Q: How can an antibody grip a site where exposed hydrophobic side chains lie among positive charges and a cysteine-bearing loop? That is the problem posed by this bacterial SUF system NifU family Fe-S cluster assembly protein.

Target sequence: MPLDDLYREVIVDHYNSPRNFGKPEKWDIMVEGKNPVCGDEIAIYLTVKNDVVSECHFEGKGCSISIASASVMTESLIGKSLDEVRVILSDFHQLLRGEVCQRCEQYSDAIAFQGVTKFPVRVKCALLAWKTLEGAIPDGDTHQV

Starting antibody Fv: VH: DVQLQESGPSLVKPSQTLSLTCSVTGDSITSMAWSWIRKFPGNRLEYMGYVDDEGRTYYNPSLKSRISITRDTSKNQYYLDLNSVTTEDTATYYCANLPLDYWGQGTLVTVSA VL: DIVLTQSPATLSVTPGNSVSLSCRASQSIINDLHWYQQKSHESPRLLIKFASTRESGIPSRFSGSGSGTDFTLSINSVETEDFGMYFCQQSLEFPLTFGGGTKLEIK

Computed backbone of the complex, before any changes:
């Protein structure tokens, strides 16, 4: 299947059947973001238990790309430690800059979003949820090897 | 509260360069992306291209090497140059932001010998 | 390029009646379809973004629906200030493209 067809199929799927869509009754972390270029708006809700994301929900209004990207993000983050979340967020940035991301095949349908790089104005749409959450996750003390 | 105003000549001769200015008030041009659109006689709209918030430019392939969009952040203005015009470039030219929710009033440019 | 086909080209209506305007895309644009109104001697005005979201300040008699390739702008109880041209526009792919327009005129 051509990459453009896979990219569109992923967007159609996640737009029409968004995963973890809707405001939950309870959360530990909530953050909102807006894309000033496209006018997209998004809110992300996390529940964290023992340093692990146990729930990740989102709401949003905007283009299909931003909604679908947020849906993929929620699937990629559930079950991950906060240190792992930071890696996942950084990896998606690399993917959308056109860099090789060996781990991105593991993050739900995230690899398909590489197709957005053909539309530079839409890259910000695809990044909205991920950048919004990146700004809300505190830097942890980690020992990198 | 963003306002846009086109300015430039209303008559251009074939083979010359059509040059237009868009003056922006109410916000800095570095806060958004900015477009040029034209409407031909008969109500056909064509998206010409844009300059993004970092100054990078993107052009409709139909205009290829004929189009140039530039900006001057100190004057809060951005510009259209369309080279080698023909009578088929006669249109009303609009400046607008991206995603096209603020528009200028438009300026009619006639290309005639 | 994605082609947007609007129909009808002209729609004549008596004020107070309701109308629907059609926009069809040559390939799926999901919900990345926007509607504009342009009156004589004015610039386009954004009415509906992302198929169904009304722009701030737009009267509730305007609504949008559809997804994929088939989209509709509905105007309930048309008022005299509503006459003019209506365009759809897609933002899924560059270059951005517009439909050919529907002229709404008084019957």
């Amino acid at each position: 299947m051509p990459l453009d067809d896979l990219y569109r199929e992923v967007i159609v799927d996640h737009y029409n059947s968004p995963r973890n869509f809707g405001k939950p009754e309870k959360w530990d972390i909530m953050v909102e973001g807006k894309n000033p270029v496209c006018g997209d708006e998004i809110a992300i809700y996390l529940t964290v238990k023992n340093d692990v994301v146990s729930e990740c929900h989102f709401e949003g209004k905007g283009c299909s790309i931003s909604i679908a990207s947020a849906s993929v993000m929620t699937e990629s983050l559930i079950g991950k430690s906060l240190d792992e979340v930071r890696v996942i967020l950084s990896d998606f940035h690399q993917l959308l800059r056109g860099e090789v991301c060996q781990r991105c095949e593991q993050y739900s349908d995230a690899i398909a979003f590489q197709g957005v790089t053909k539309f530079p104005v839409r890259v910000k749409c695809a990044l909205l949820a991920w950048k919004t959450l990146e700004g809300a996750i505190p830097d942890g003390d980690t020992h990198q090897v | 509260d963003v306002q846009l105003q086109e300015s430039g000549p209303s008559l251009v001769k074939p083979s010359q360069t059509l040059s237009l200015t868009c003056s922006v008030t109410g916000d800095s041009i570095t806060s958004m992306a900015w477009s040029w659109i034209r409407k031909f006689p008969g109500n056909r709209l064509e998206y010409m291209g844009y300059v993004d918030d970092e100054g990078r430019t993107y052009y409709n392939p139909s205009l290829k090497s004929r189009i140039s969009i530039t900006r001057d952040t100190s004057k809060n203005q951005y510009y259209l140059d369309l080279n080698s015009v023909t009578t088929e470039d006669t249109a009303t030219y609009y400046c607008a932001n991206l995603p096209l929710d603020y528009w200028g009033q438009g300026t009619l440019v006639t290309v005639s010998a | 390029d994605i082609v947007l086909t609007q129909s009808p080209a002209t729609l004549s209506v008596t004020p107070g009646n309701s109308v629907s305007l059609s926009c069809r895309a040559s390939q799926s644009i999901i919900n990345d379809l926007h509607w504009y109104q342009q009156k004589s001697h004015e610039s386009p005005r954004l009415l509906i973004k992302f198929a169904s979201t009304r722009e701030s300040g737009i009267p509730s008699r305007f609504s949008g629906s559809g997804s994929g390739t088939d989209f509709t702008l509905s105007i309930n109880s048309v008022e005299t200030e509503d006459f003019g041209m209506y365009f759809c526009q897609q933002s899924l792919e560059f270059p951005l493209t517009f439909g050919g327009g529907t002229k709404l005129e008084i019957k």

A: It has to cover the nonpolar patches while giving polar groups suitable partners. Initially, the light chain meets the target's Arg8, Ile11, Val12, Tyr15, Ser64 and Arg122, while the heavy chain meets Pro120, Val121 and Lys124. Numbering is sequential along each chain. All structures and binding effects here are predicted, not measured. Each trial is compared with the baseline, the best design up to that point.

Q: Is light-chain E93D predicted to be harmful or helpful to the complex?

A: Helpful. In CDR-L3, Glu93 forms a salt bridge with target Arg8. The shorter Asp93 gives that up in this model and rests against target Phe119. It may fit better while keeping a negative charge near a basic surface, though the contacts alone do not explain the gain. Asp93 enters the baseline.

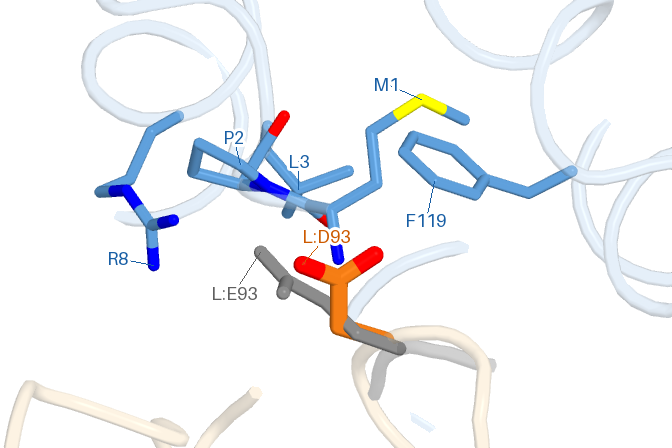
Light-chain E93D near target Arg8 and Phe119, with the old side chain gray, the new one orange and target residues blue. Only one of the repeated predictions is pictured each time, with dashes for its possible hydrogen bonds; the discussion ignores those that don't recur across predictions.

Q: Is light-chain F94D a neutral change as far as binding goes?

A: No, it is predicted to be beneficial. Phe94 only grazes target Phe119, whereas Asp94 lies against it. An underused aromatic ring gives way to an acid near target Arg122, which plausibly improves the charge match. That seems to outweigh some costs: light-chain Asp32 loses its salt bridge to Arg122, heavy-chain Tyr58 leaves target Pro120, and heavy-chain Arg56 approaches the similarly charged target Lys124. Asp94 is kept.

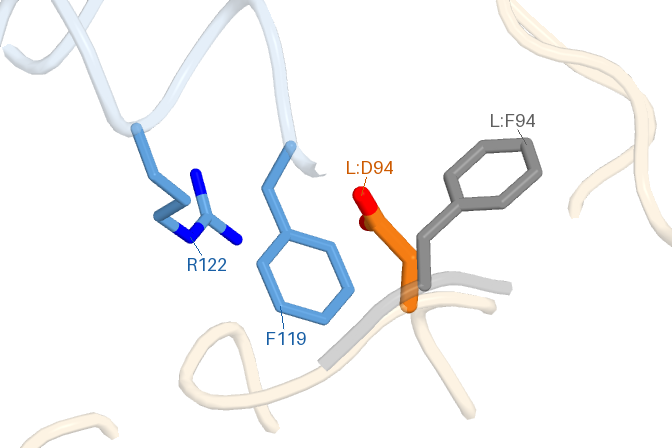
Light-chain F94D beside target Phe119 and Arg122.

Q: Would you expect heavy-chain P99R to help the binder engage the target?

A: No, predicted engagement is about the same. Pro99 in CDR-H3 sits against Val37 and Cys38 in the target's loop. Arginine keeps both contacts and reaches Gly39, but forms no salt bridge, and the extra reach apparently adds little. The baseline keeps proline.

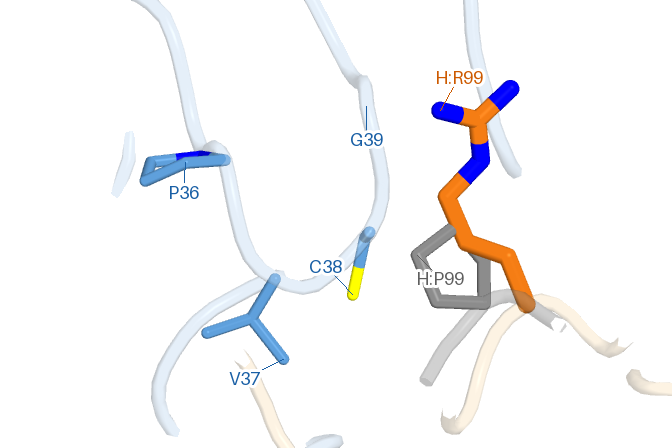
Heavy-chain P99R against target Pro36, Val37, Cys38 and Gly39.

Q: Would you expect heavy-chain R56I to destabilise the complex?

A: No, its predicted stability stays about the same. Isoleucine removes the positive charge that this CDR-H2 position holds near target Lys124, and heavy-chain Asp52 gains a salt bridge to that lysine. Yet Ile56 makes no lasting target contact, and the tidier electrostatics bring no clear benefit. Arg56 remains.

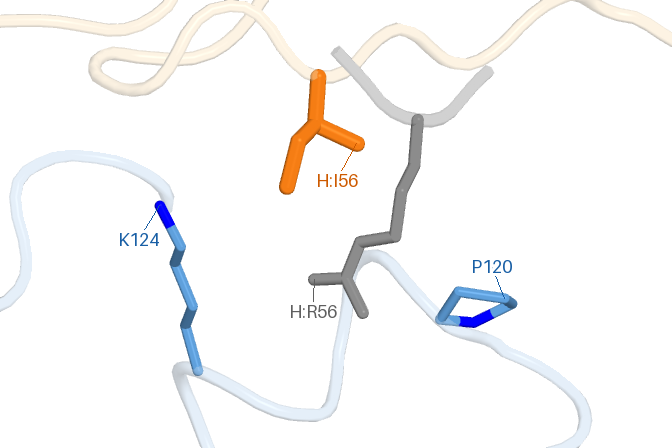
Heavy-chain R56I near target Pro120 and Lys124.

Q: What does heavy-chain L98Y+P99K do to affinity?

A: It raises the predicted affinity. Leu98 contacts target Val121. Tyr98 keeps that contact, adds Cys38 and hydrogen-bonds to Arg122, so its ring and hydroxyl suit both sides of this site's chemistry. Lys99 retains proline's contacts with target Val37 and Cys38 and extends to Gly39. Elsewhere, heavy-chain Tyr58 settles against target Phe119, and light-chain Asp32 against Ser64. This trial cannot divide the credit between the replacements, and both join the baseline.

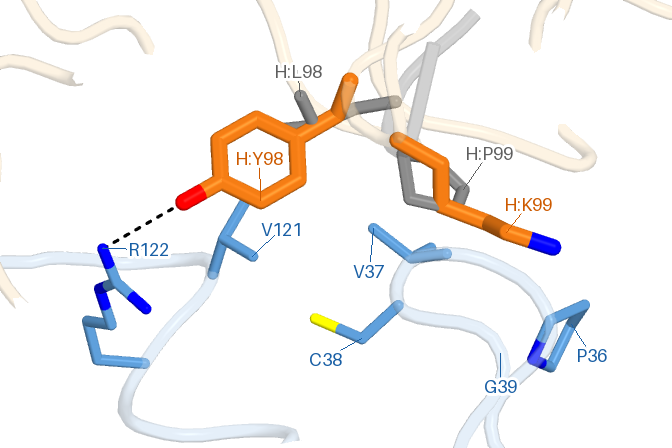
Heavy-chain L98Y+P99K among target Val37, Cys38, Gly39, Val121 and Arg122.

Q: What is the expected binding outcome of heavy-chain Y58V+K99W?

A: Probably diminished binding. In CDR-H2, the small Val58 loses tyrosine's contact with target Phe119 and only brushes Pro120. Trp99 keeps target Val37 and Cys38, trading Gly39 for Val121 and Cys125. Meanwhile, heavy-chain Tyr50 loses its hydrogen bond to the Val121 backbone, and light-chain Asp32 fits less closely against target Ser64. Lost aromatic contact, added bulk or both could be responsible. Neither replacement is kept.

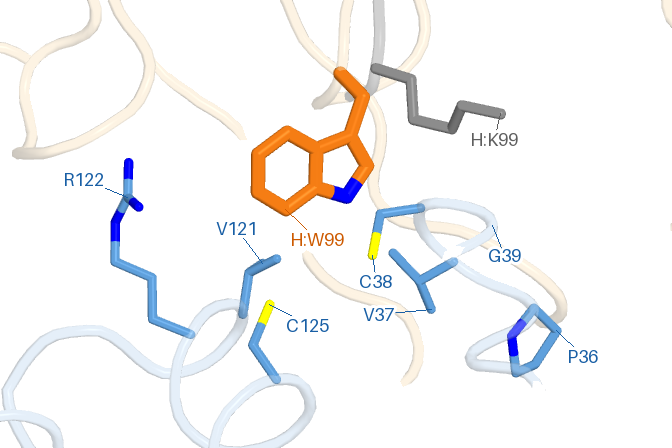
Heavy-chain K99W with target Val37, Cys38, Val121 and Cys125.

Q: Is light-chain I30S+D32E predicted to harm or help the complex?

A: Neither; it is roughly neutral. Ile30 in CDR-L1 covers target Ile11, Val12, Tyr15 and Ser64. Serine retains only Tyr15 from that set but adds a hydrogen bond to Asn16. Glu32, like aspartate, hydrogen-bonds to the backbone and side chain of Ser64. New polar bonding may offset the lost hydrophobic contact, although the separate effects are unknown. The baseline is unchanged.

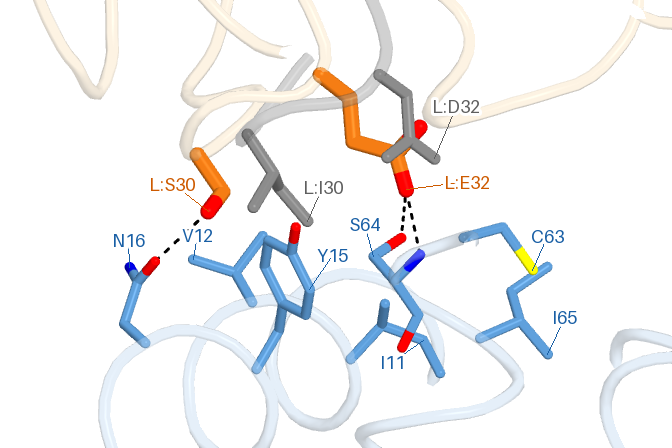
Light-chain I30S+D32E near target Ile11, Val12, Tyr15, Asn16 and Ser64.

Q: Is heavy-chain K99F neutral for binding?

A: No, it is predicted to be detrimental. Lysine runs along target Val37, Cys38 and Gly39, while phenylalanine holds only Cys38. Light-chain Asp32 also loses its close fit against target Ser64. Proline, arginine and lysine all appear to be accommodated here, so the trouble may be a broad aromatic ring that follows the loop poorly. That would also fit the tryptophan-containing variant. Lys99 stays.

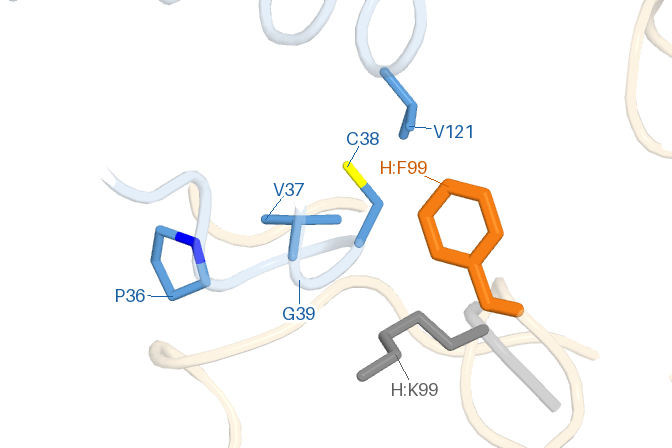
Heavy-chain K99F beside target Val37, Cys38, Gly39 and Val121.

Q: Would you expect light-chain L92E to help engagement?

A: No, it should hinder engagement severely. Leu92 in CDR-L3 makes only glancing contact with target Arg8, Ser64, Ile65 and Arg122. Glutamate brushes just Ser64 and Arg122, without a salt bridge, and light-chain Asp32 again sits less snugly against Ser64. So small a contact change hardly explains the large loss. One possibility is the cost of partly burying another acid near light-chain Asp32, Asp93 and Asp94. Leucine is retained.

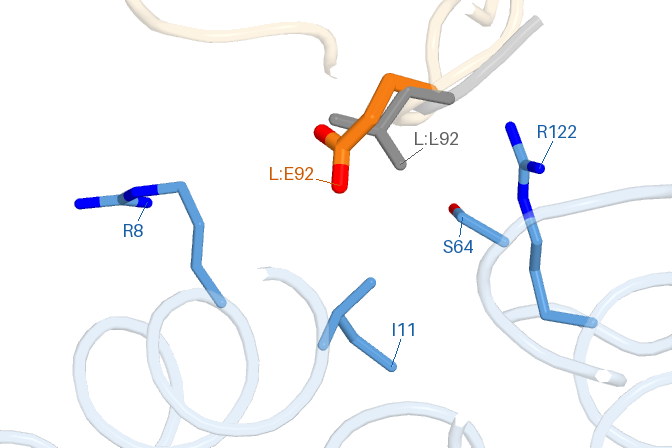
Light-chain L92E among target Arg8, Ile11, Ser64 and Arg122.

Q: Would you expect light-chain L92D to destabilise the complex?

A: Yes, the predicted destabilisation is large. In place of leucine's light contacts, Asp92 forms a salt bridge with target Arg8, and its backbone hydrogen-bonds to Arg122. The backbone of light-chain Ser28 also bonds to Arg8. However, heavy-chain Tyr98 loses its hydrogen bond to Arg122, light-chain Ile30 leaves target Ile11, and light-chain Asp32 loosens against Ser64. Both acids fare badly, which suggests that leucine supports the surrounding interface in a way that a new salt bridge cannot replace. Leu92 stays.

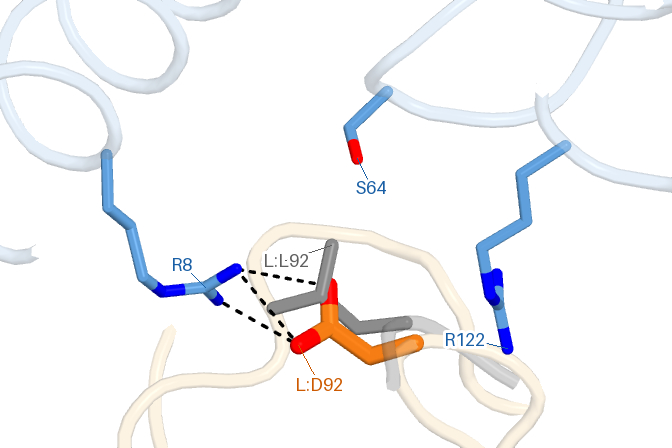
Light-chain L92D with target Arg8, Ser64 and Arg122.

Q: What does heavy-chain Y98M do to affinity?

A: It lowers the predicted affinity. Methionine preserves contact with target Val121 but loses Cys38 and the hydrogen bond to Arg122, leaving it much like the original leucine. Because Lys99 is unchanged, this shows that Tyr98 contributes in its own right, probably through its ring's reach and its hydroxyl. Tyrosine remains in the baseline.

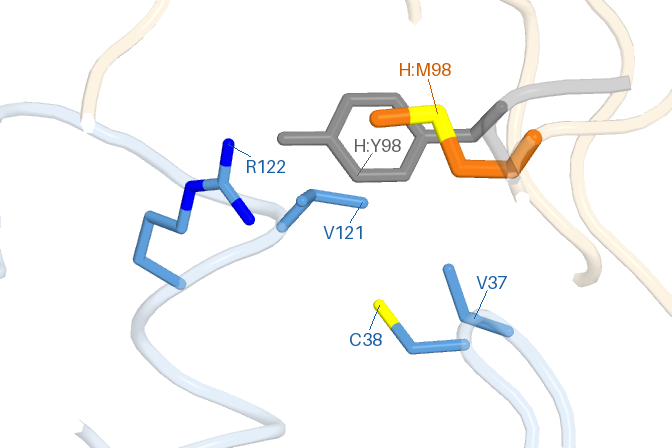
Heavy-chain Y98M near target Val37, Cys38, Val121 and Arg122.

Q: What is the expected binding outcome of light-chain I30W?

A: Probably much weaker binding. Isoleucine nestles against target Ile11, Val12, Tyr15 and Ser64. With tryptophan, the binder cannot be placed reliably, so its new contacts are unknown. Since the small serine is tolerated alongside Glu32, a reasonable inference is that the indole is too large for this helical surface. Ile30 is retained.

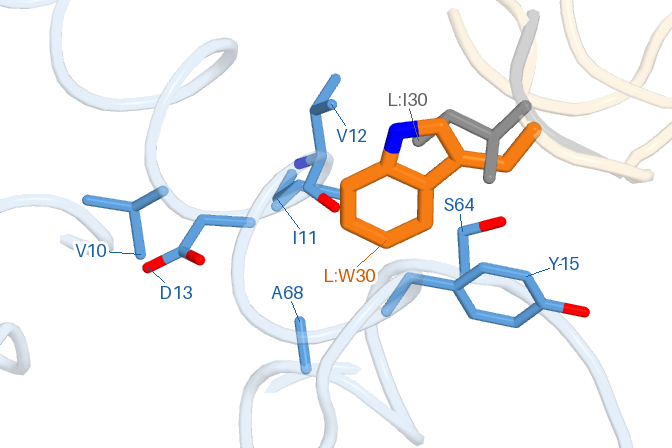
Light-chain I30W laid onto the earlier design's pose, near target Ile11, Val12, Tyr15 and Ser64.

Q: Is light-chain N31H predicted to be harmful or helpful?

A: Helpful. In the baseline, Asn31 of CDR-L1 lies against target Tyr15 and hydrogen-bonds to it. Histidine does both and also bonds to the backbone of target Gly62, a contact asparagine makes in the starting design but lacks in this baseline. Heavy-chain Tyr98 additionally reaches target Val37. The rigid, polar imidazole may be better at bridging the two partners while lying against an aromatic ring. His31 joins the baseline.

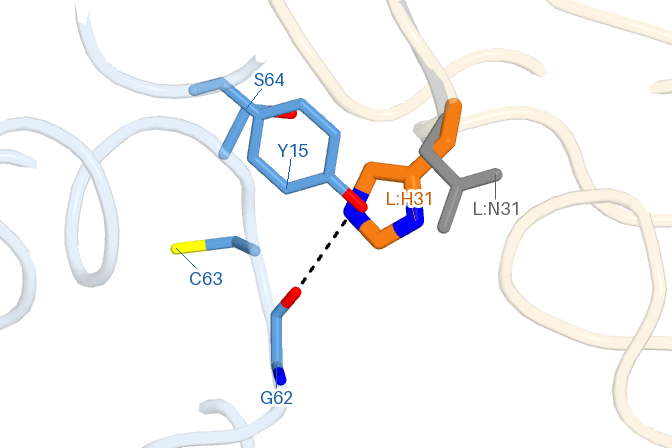
Light-chain N31H with target Tyr15, Gly62, Cys63 and Ser64.

Q: Is light-chain T53E a neutral change for binding?

A: Yes, it is predicted to be about neutral. Thr53 in CDR-L2 has no persistent target contact, and glutamate merely skims target Lys61. Backbone hydrogen bonds appear from light-chain Ser28 to target Arg8 and from light-chain Leu92 to target Arg122, without a clear overall gain. The new acid is probably too peripheral to matter. Thr53 stays.

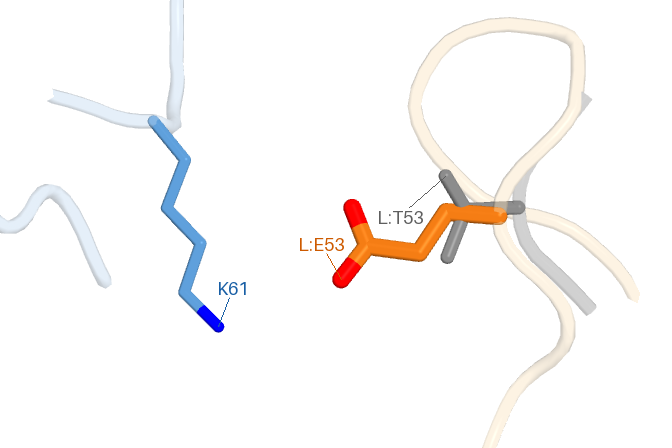
Light-chain T53E near target Lys61.

Q: Would you expect heavy-chain R56L to help engagement?

A: No, predicted engagement is essentially unaffected. Arg56 now rests against target Pro120, still close to Lys124. Leucine keeps the Pro120 contact and removes the like charge, and heavy-chain Asp52 again pairs with Lys124. As with isoleucine, nothing much changes overall, suggesting that the apparent repulsion costs little. The baseline keeps arginine.

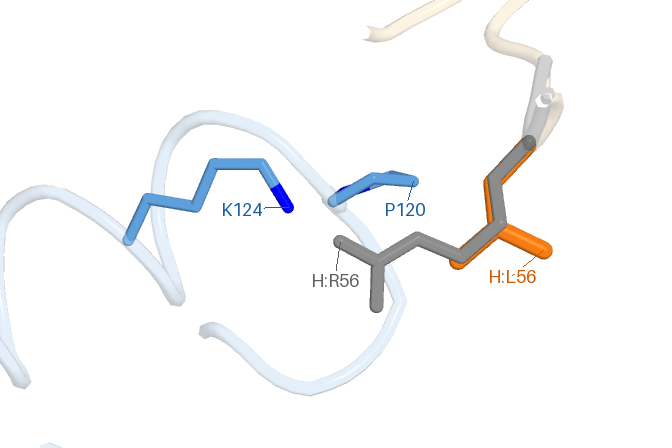
Heavy-chain R56L beside target Pro120 and Lys124.

Q: Which design comes out best overall?

A: The one combining heavy-chain L98Y+P99K with light-chain N31H+E93D+F94D. It is predicted to bind far better than the starting design, with a confidently modelled interface. In this model, light-chain Asp93 and Asp94 form salt bridges with target Arg8 and Arg122 respectively, although neither does so when first introduced.

Final sequence: VH: DVQLQESGPSLVKPSQTLSLTCSVTGDSITSMAWSWIRKFPGNRLEYMGYVDDEGRTYYNPSLKSRISITRDTSKNQYYLDLNSVTTEDTATYYCANYKLDYWGQGTLVTVSA VL: DIVLTQSPATLSVTPGNSVSLSCRASQSIIHDLHWYQQKSHESPRLLIKFASTRESGIPSRFSGSGSGTDFTLSINSVETEDFGMYFCQQSLDDPLTFGGGTKLEIK

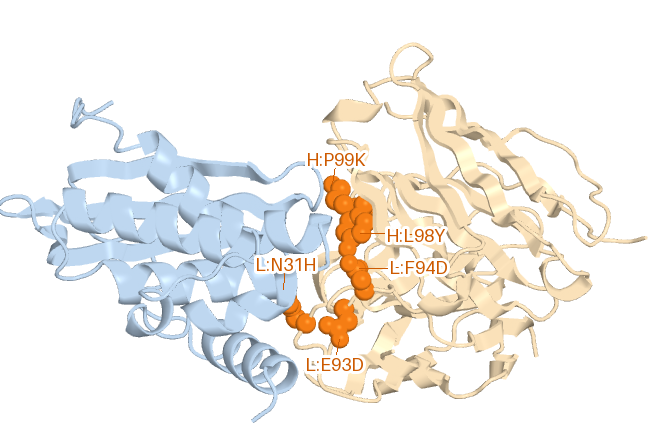
The whole final complex, with the target pale blue, the binder pale orange and side chains that differ from the start as orange spheres.

Q: What does this target want from a binder?

A: The predictions favor side chains that combine a close fit with well-placed polar groups. On the heavy chain, that means tyrosine at 98 to span target Val37, Val121 and Arg122, with lysine at 99 along the cysteine loop. Heavy-chain Tyr50 and Tyr58 cover the target's Phe119 to Val121 stretch, while Asp53 and Glu54 pair with Lys124, though these four are not tested individually.

On the light chain, they favor a compact residue at 30, histidine at 31 for target Tyr15 and Gly62, an acid at 32 for Ser64, leucine at 92, and aspartates at 93 and 94 facing the target's arginines. Heavy-chain 56 and light-chain 53 tolerate the replacements tried but offer no clear gain.

They disfavor tryptophan at light-chain 30, aromatic bulk at heavy-chain 99, methionine in place of heavy-chain Tyr98, and acids at light-chain 92. Even beside the target's arginines, a negative charge appears to help only where it leaves the neighbouring fit intact.